An antibody Fv against a leucine-rich repeat protein from Blastopirellula

One glutamate stood out at this site. It sat on a helix of the target, with three aromatic side chains and an arginine of the starting antibody gathered around it. The target was a Blastopirellula protein, or possibly one domain of it, containing two copies of a leucine-rich repeat.

The target sequence was: MPDADPTELIDTLRQLGAKLRLRKSGRLHTVDFSPCGAAITEEHLALLDAAQKLEELDLSGTSVTDVGVERLVAYKGLKLLTLTGSQVSADGVKLLRKRMIGCRIVFLETR

The starting Fv was: VH: QVQLVQSGAEVKKPGASVKVSCKAFGYTFNIEFMHWVRQAPGQGLEWVGWIFPGVGKTNYAQKFQGRVTMTRDTSISTAYMELSRLRSDDTAVYYCARLSPTKGALDIWGQGTMVTVSS VL: DIQMTQSPSSVSASVGDRVTIACRASESVSKFVNWYQQRPGKAPQLLIYAASTLESGVPSRFSGSGSGTDFTLTINSLQPEDFATYYCQQYYGYTRTFGGGTKLEIK

Predicted complex (target, then binder):
């Protein structure tokens, strides 16, 4: 039980409308915020600080910006990060690709 | 129907602490950020910090780091802000306000709690 | 923290006047700026969010504009109920900071 992510975190992410995948240990593997859309901001990224083994994060269509880049680079176990339709700039994506070795960055649309 | 109701005015001496409460009605308390903002008499608005009630995660303005503690009791939909080692320049009205997720704005405000710090 | 510099700090105007209030961010905040109105003795109320979108119930004489670092609030044809203090607020990223306020007084 010391290895599981907090029950309150998991329950809260579900209440927000995120799609989750849990490991057998009870740790988050995947957090998919794409169903939540523009309601998700950098403030919500702070919630994920407790998710120590997060491997996949989908921020498609969210309001996350280049400010979130510094927090995202700290998720060293992250293997897949989807930013399509977010507010992260092309320059922010370039920085993420340079800093997050071993993480696939999906960014199919940009403005 | 959505509203925030705060605890009553407080008078404190320098060096004491104060704990202000903010009870939420009419929305899902656990999944909306609650912000605290203060206003000294005749002065502007000053952001103190936020709490996310569902997990108790907080973020404080640097000025208040080390002196402010934000907590909540989700069973009664109530947020708290405690400010310690009070000084006379902490005299202010303290507001709680809900962050609207779709607007990115503080759309619902409590009535304010006057905290007076005097010798 | 991103600083918001608001000007002027006060303005005197008459009913029917047009007033413009400016707010400058210390670094780019995109369109993530809100405006609040505070009448004397009352809590602030949301007026404009996302730089230019009026909150429900706000009269069309209010408008907001700007992106990046420079933002304005414009009130066309002032009414007696518009004499209040106005605050901008940035919400780019993890902190929220307010401008110093602009007190709008009757001439």
């Amino acid at each position: 039980m010391p290895d599981a992510d907090p029950t309150e975190l998991i329950d809260t992410l579900r209440q927000l409308g995120a799609k989750l995948r849990l490991r057998k240990s009870g740790r988050l593997h995947t957090v998919d915020f794409s169903p939540c859309g523009a309601a998700i901001t950098e403030e919500h990224l702070a919630l994920l600080d407790a998710a120590q083994k997060l491997e996949e994060l989908d921020l498609s269509g969210t309001s996350v910006t280049d400010v979130g880049v510094e927090r995202l680079v700290a998720y060293k176990g992250l293997k897949l990060l989807t930013l399509t339709g977010s507010q992260v700039s092309a320059d922010g994506v370039k920085l993420l690709r340079k800093r997050m070795i071993g993480c696939r960055i999906v960014f199919l649309e940009t403005r | 129907q959505v509203q925030l109701v705060q605890s009553g005015a407080e008078v404190k001496k320098p060096g004491a602490s104060v704990k202000v409460s903010c009870k939420a009605f009419g929305y899902t308390f656990n999944i909306e950020f609650m912000h605290w903002v203060r206003q000294a008499p005749g002065q502007g608005l000053e952001w103190v910090g936020w709490i996310f009630p569902g997990v108790g995660k907080t973020n404080y303005a640097q000025k208040f780091q080390g002196r402010v503690t934000m907590t909540r009791d989700t069973s009664i939909s109530t947020a708290y802000m405690e400010l310690s080692r009070l000084r006379s320049d902490d005299t202010a009205v303290y507001y709680c306000a809900r962050l609207s997720p779709t607007k990115g704005a503080l759309d619902i405000w409590g009535q304010g709690t006057m905290v007076t710090v005097s010798s | 923290d991103i600083q918001m510099t608001q000007s002027p700090s006060s303005v005197s105007a008459s009913v029917g006047d047009r007033v413009t209030i400016a707010c400058r961010a210390s670094e780019s905040v995109s369109k993530f700026v809100n405006w609040y109105q505070q009448r004397p003795g009352k809590a602030p109320q949301l007026l404009i969010y996302a730089a230019s979108t009026l909150e429900s119930g706000v009269p069309s004489r209010f408008s907001g504009s700007g992106s990046g670092t420079d933002f304005t609030l414009t009130i066309n044809s002032l009414q007696p109920e518009d004499f209040a203090t106005y605050y901008c607020q940035q919400y780019y990223g993890y902190t929220r900071t307010f401008g110093g306020g602009t007190k709008l007084e009757i001439k």

Every structure and change in binding described here was predicted by computation, and none was observed in an experiment. Antibody residues carry the prefix VH or VL and are numbered sequentially along each chain; residues without a prefix belong to the target.

1. The first trial changed VH Phe33 to Tyr in CDR-H1, where the ring lay against that glutamate, Glu43, and its neighbour His44. Binding-wise, the variant was predicted to be severely impaired. No reliable pose emerged, but perhaps there was no room for an added hydroxyl. The starting design remained the current lead.

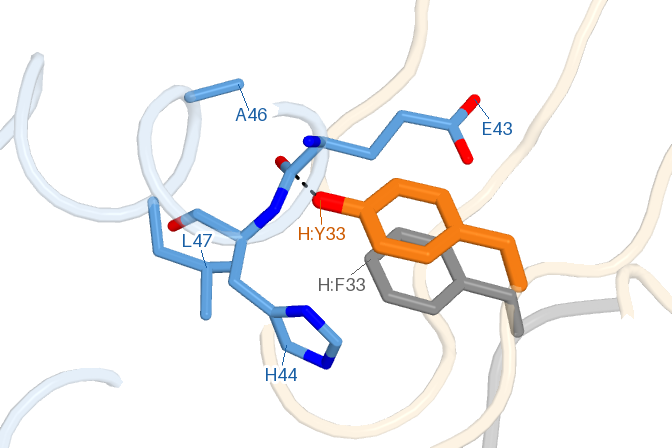
VH Phe33 to Tyr, with the old side chain in gray, the new one in orange, and target residues Glu43, His44, Ala46 and Leu47 in blue. Dashes in these pictures mark polar contacts in a single prediction; the description keeps to bonds found in a majority of the models.

2. Next came VL Gly93 to Tyr in CDR-L3, where the glycine only grazed Glu42, Glu43 and Val67. With this substitution, the antibody was expected to bind much as before. The new ring rested on Val67, a contact that apparently added little.

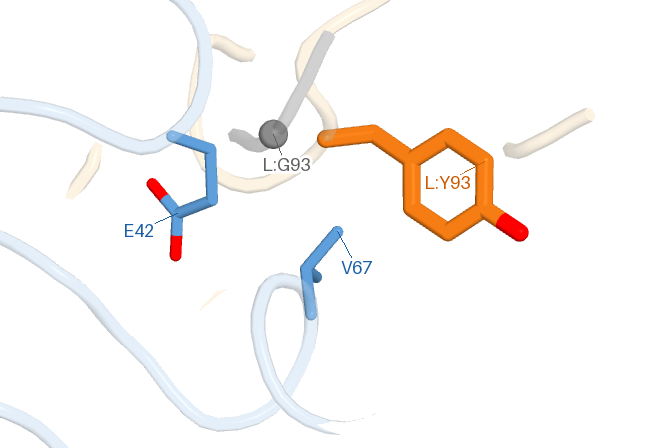
VL Gly93 to Tyr, beside target Glu42 and Val67.

3. VH Phe52 to Ile replaced a CDR-H2 ring that spanned Thr12 and Leu47, both helical residues. When introduced, it sharply weakened predicted binding. The complex could not be modelled with confidence; a shorter side chain, branched near the backbone, may have fitted this space poorly.

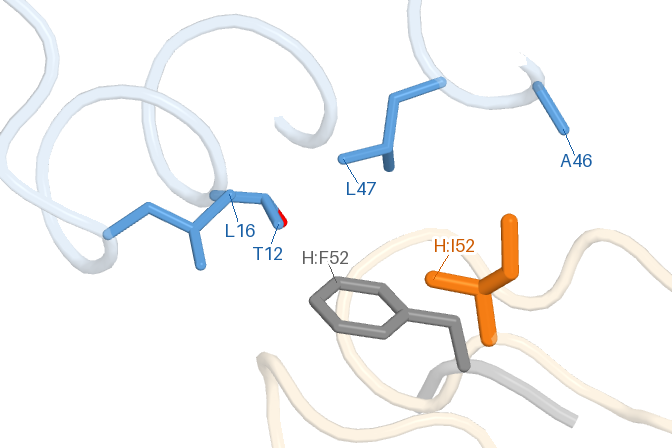
VH Phe52 to Ile, with target Thr12, Leu16, Ala46 and Leu47.

4. VH Phe52 to Leu altered the same contact with Thr12 and Leu47. In computed binding, this variant was essentially unchanged. The leucine retained Leu47, which VH Val55 now also reached. Aromaticity therefore seemed dispensable, and leucine may have been tolerated because it branches farther out than isoleucine.

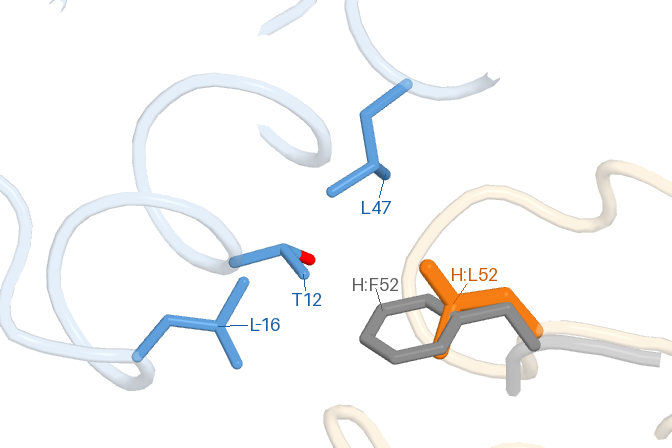
VH Phe52 to Leu, with target Thr12, Leu16 and Leu47.

5. VL Gly93 to Lys put a positive charge where the glycine skimmed Glu42, Glu43 and Val67. With it, the antibody was predicted to bind about as well as before. The lysine merely brushed Val67 and formed no salt bridge, which may explain the indifference, although VH Pro101 settled against Ala39.

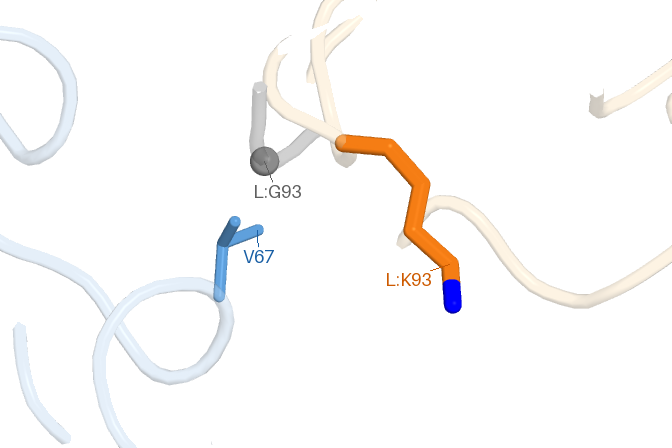
VL Gly93 to Lys near target Val67, with the old binder laid onto the new pose.

6. VH Ile31 to Asp changed a CDR-H1 residue that leaned on Gln15. The substitution greatly impaired modelled binding. There was no dependable pose to inspect, but a short, charged group was plausibly a poor replacement for a hydrocarbon surface against this helix.

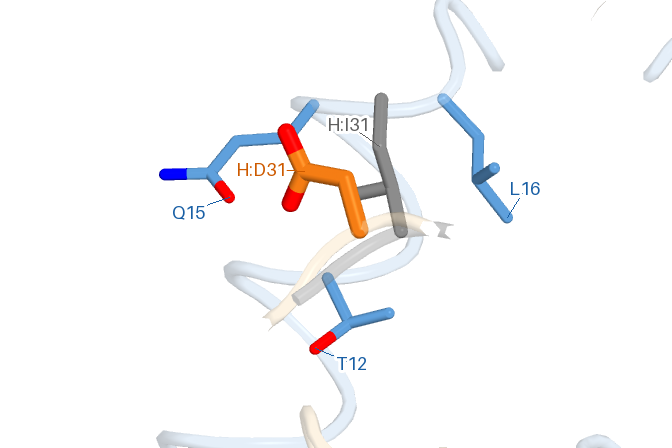
VH Ile31 to Asp, with target Thr12, Gln15 and Leu16.

7. VH Trp50 to Lys exchanged the CDR-H2 indole that covered Glu43 and Ala46. Binding-wise, the variant was computed to be far poorer. Its placement was uncertain, though the result suggested that a charge complementary to Glu43 could not stand in for the broad ring.

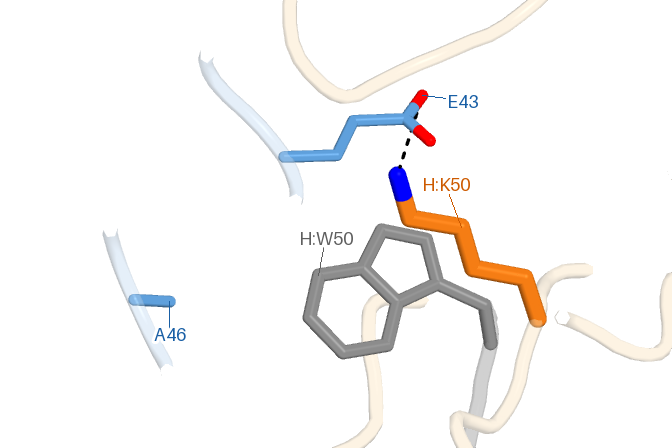
VH Trp50 to Lys, beside target Glu43 and Ala46.

8. VH Asn30 to Ser shortened a CDR-H1 residue at the fringe of Thr12 and Gln15. With serine, the antibody was expected to hold the target much as before. A hydrogen bond to Gln15 appeared, perhaps worth little more than the bonds to water it replaced. The starting design was still the current lead.

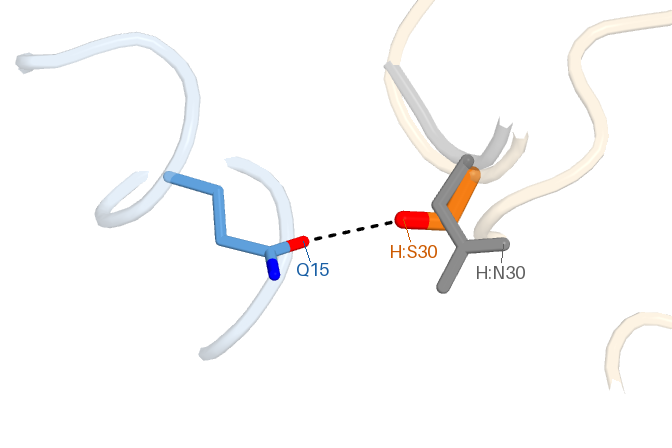
VH Asn30 to Ser, beside target Gln15.

9. VH Pro101 to Asn took us to CDR-H3, where the proline scarcely reached the loop residues Ala38 and Ala39. When introduced, it greatly improved predicted binding. The asparagine nestled against Ala39 and His44, while VH Thr102 gained Ala39 and VH Phe52 gained Leu16. Releasing proline's backbone constraint probably let the antibody sit more snugly. This variant became the current lead.

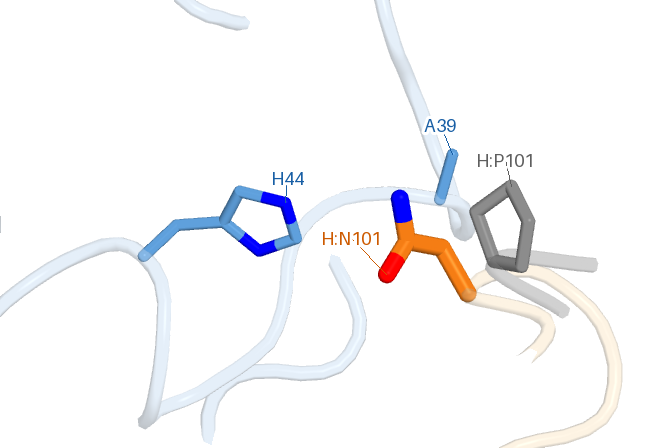
VH Pro101 to Asn, with target Ala39 and His44.

10. On that background, VH Ile31 to Thr altered a side chain now touching both Gln15 and Leu16. The variant's predicted binding was impaired. Threonine kept both partners, but VH Val55 lost Thr12 and VH Thr102 lost Ala39. As with aspartate, a smaller, more polar residue seemed to suit this patch less well.

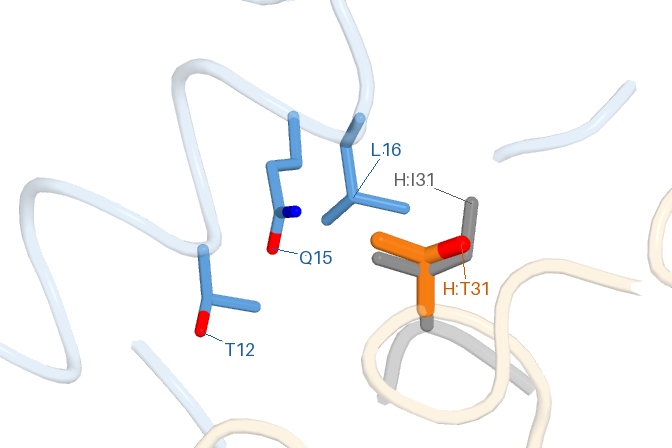
VH Ile31 to Thr, with target Thr12, Gln15 and Leu16.

11. VH Asn30 to Met revisited the glancing contact with Thr12 and Gln15. With methionine, the antibody was expected to bind less avidly. The longer side chain engaged those residues just as faintly, so the contacts did not explain the decline.

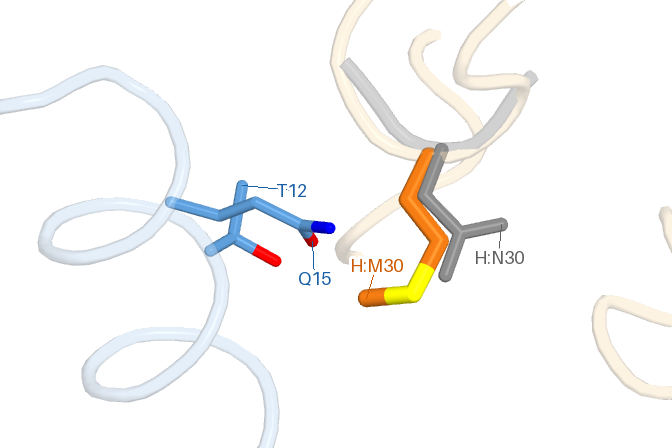
VH Asn30 to Met, near target Thr12 and Gln15.

12. VH Trp50 to Asn replaced the indole, which in the current lead lay against Glu43. This substitution badly weakened computed binding. The asparagine hydrogen-bonded to Glu43, but the ring's packing was gone and VH Val55 lost Thr12. Taken with the lysine variant, this pointed to a need for a large, flat surface.

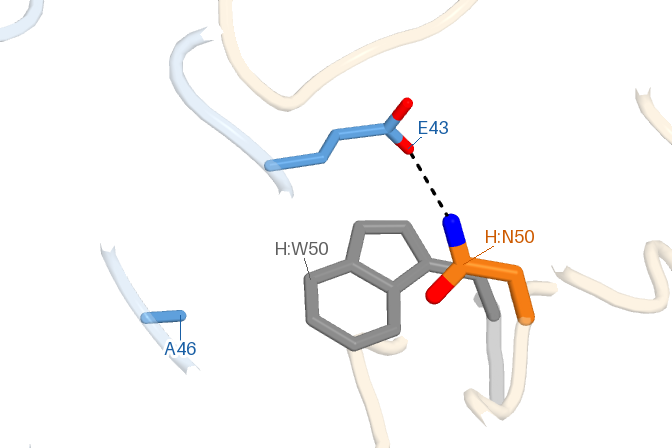
VH Trp50 to Asn, beside target Glu43 and Ala46.

13. VH Leu99 to Lys changed a CDR-H3 residue that only just reached Glu43. Binding-wise, the variant was predicted to be improved. The lysine lay along Glu43 and formed a salt bridge with it, presumably giving the carboxylate a partner that leucine could not supply. It joined VH Asn101 in the current lead.

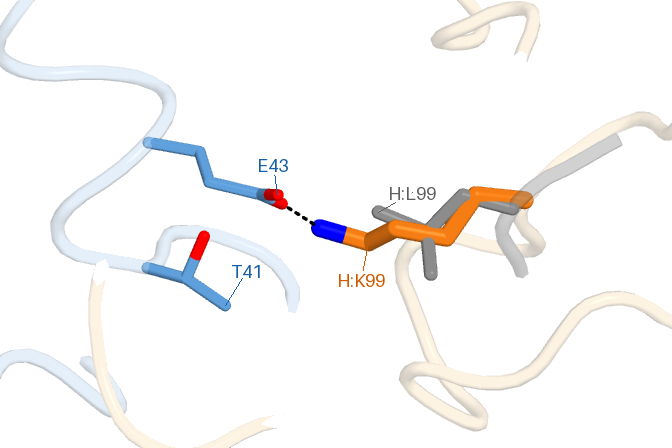
VH Leu99 to Lys, with target Thr41 and Glu43.

14. VH Phe52 to Val replaced a ring that by now contacted Thr12, Leu16 and Leu47. With valine, the antibody was expected to bind far less avidly. Of those partners only Leu47 remained, now shared with VH Val55. The VH Gly54 backbone lost its hydrogen bond to Thr12, and VH Asn101 traded its packing for a hydrogen bond to His44. Like isoleucine, valine branches close to the backbone and probably filled the space badly.

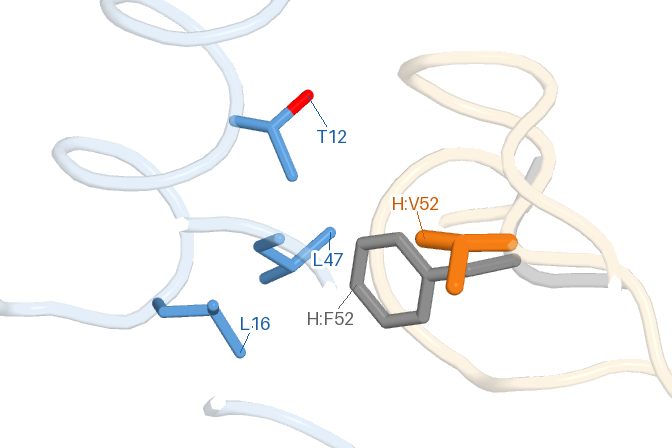
VH Phe52 to Val, with target Thr12, Leu16 and Leu47.

15. VH Thr102 to Ile changed a CDR-H3 residue resting on Ala39. When introduced, it had no appreciable effect on predicted binding. Isoleucine made the same contact, suggesting that neither the hydroxyl nor extra hydrocarbon mattered much. The current lead kept its threonine.

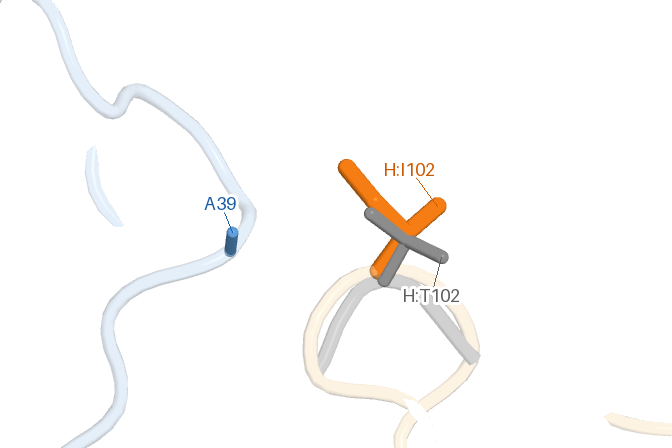
VH Thr102 to Ile, beside target Ala39.

16. VH Val55 to Arg altered a CDR-H2 residue seated against Leu9 and Thr12. In modelled binding, the variant was severely impaired. It gave no trustworthy pose; a long, charged side chain was probably hard to accommodate where a compact, nonpolar one had met the helix.

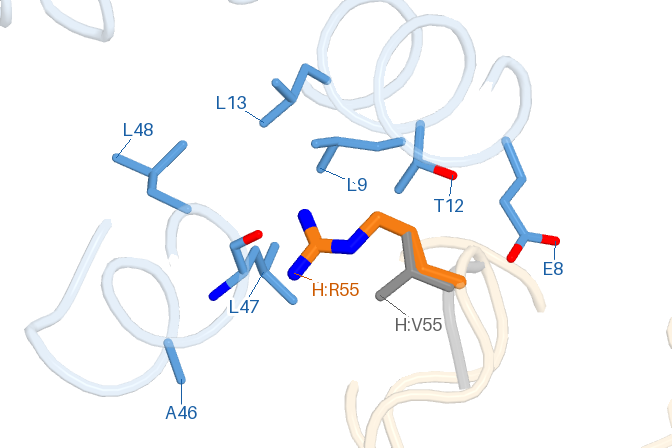
VH Val55 to Arg, with the variant laid onto the earlier design's pose, among target residues including Glu8, Leu9, Thr12 and Leu47.

17. VH Gly104 to Arg added a side chain at a CDR-H3 position with no consistent target contact. With it, the antibody was predicted to bind more avidly. The arginine lay across Thr41, formed a salt bridge with Glu42 and hydrogen-bonded to the Ser63 backbone. New hydrogen bonds also linked VH Lys99 to Thr41, VH Asn101 to the Ala39 backbone and VL Tyr94 to the Val67 backbone, although that tyrosine let go of Glu43 and Arg71. Pairing with another glutamate likely helped outweigh those losses, and the substitution entered the current lead.

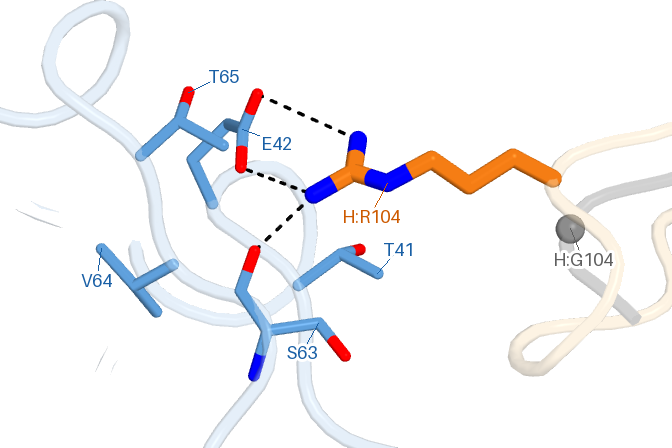
VH Gly104 to Arg, with target Thr41, Glu42, Ser63, Val64 and Thr65.

The best design overall thus combined three CDR-H3 substitutions: VH Leu99 to Lys, VH Pro101 to Asn and VH Gly104 to Arg. It was predicted to bind far better than the starting Fv, and its interface was modelled with confidence.

Its sequence was: VH: QVQLVQSGAEVKKPGASVKVSCKAFGYTFNIEFMHWVRQAPGQGLEWVGWIFPGVGKTNYAQKFQGRVTMTRDTSISTAYMELSRLRSDDTAVYYCARKSNTKRALDIWGQGTMVTVSS VL: DIQMTQSPSSVSASVGDRVTIACRASESVSKFVNWYQQRPGKAPQLLIYAASTLESGVPSRFSGSGSGTDFTLTINSLQPEDFATYYCQQYYGYTRTFGGGTKLEIK

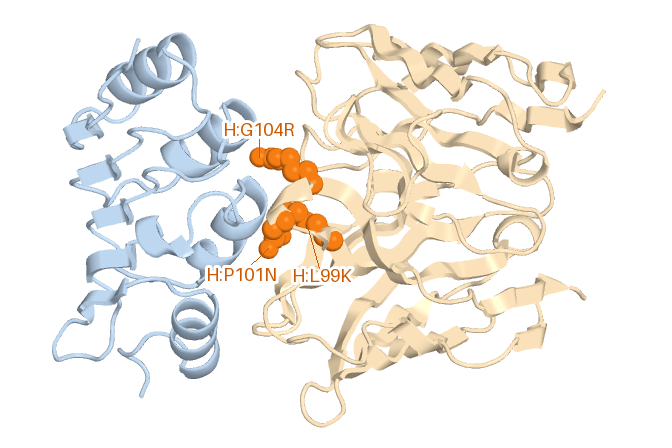
The whole final complex, with the target in pale blue, the binder in pale orange and the side chains that differ from the start as orange spheres.

So what did this target want from a binder? Around Glu42 and Glu43, the predictions favored positive charges placed to form salt bridges, namely VH Lys99 and VH Arg104 alongside the existing VL Arg96. They also favored the rings of VH Phe33 and VH Trp50 against Glu43, and asparagine over proline at VH position 101, next to Ala39 and His44. On the helical surface formed by Leu9, Thr12, Gln15, Leu16 and Leu47, they preferred well-fitting nonpolar residues: VH Ile31, VH Val55 and VH Phe52, with leucine tolerated at the last of these in the starting design. VH Lys57 paired with Asp49, and VL aromatics covered Thr65 and Val67, though no trial tested them.

The predictions argued against putting polar or charged residues at VH positions 31, 50 and 55, adding a hydroxyl to VH Phe33, or using isoleucine or valine at VH position 52. The substitutions tried at VH Asn30, VH Thr102 and VL Gly93 brought no predicted gain, even when they added a contact.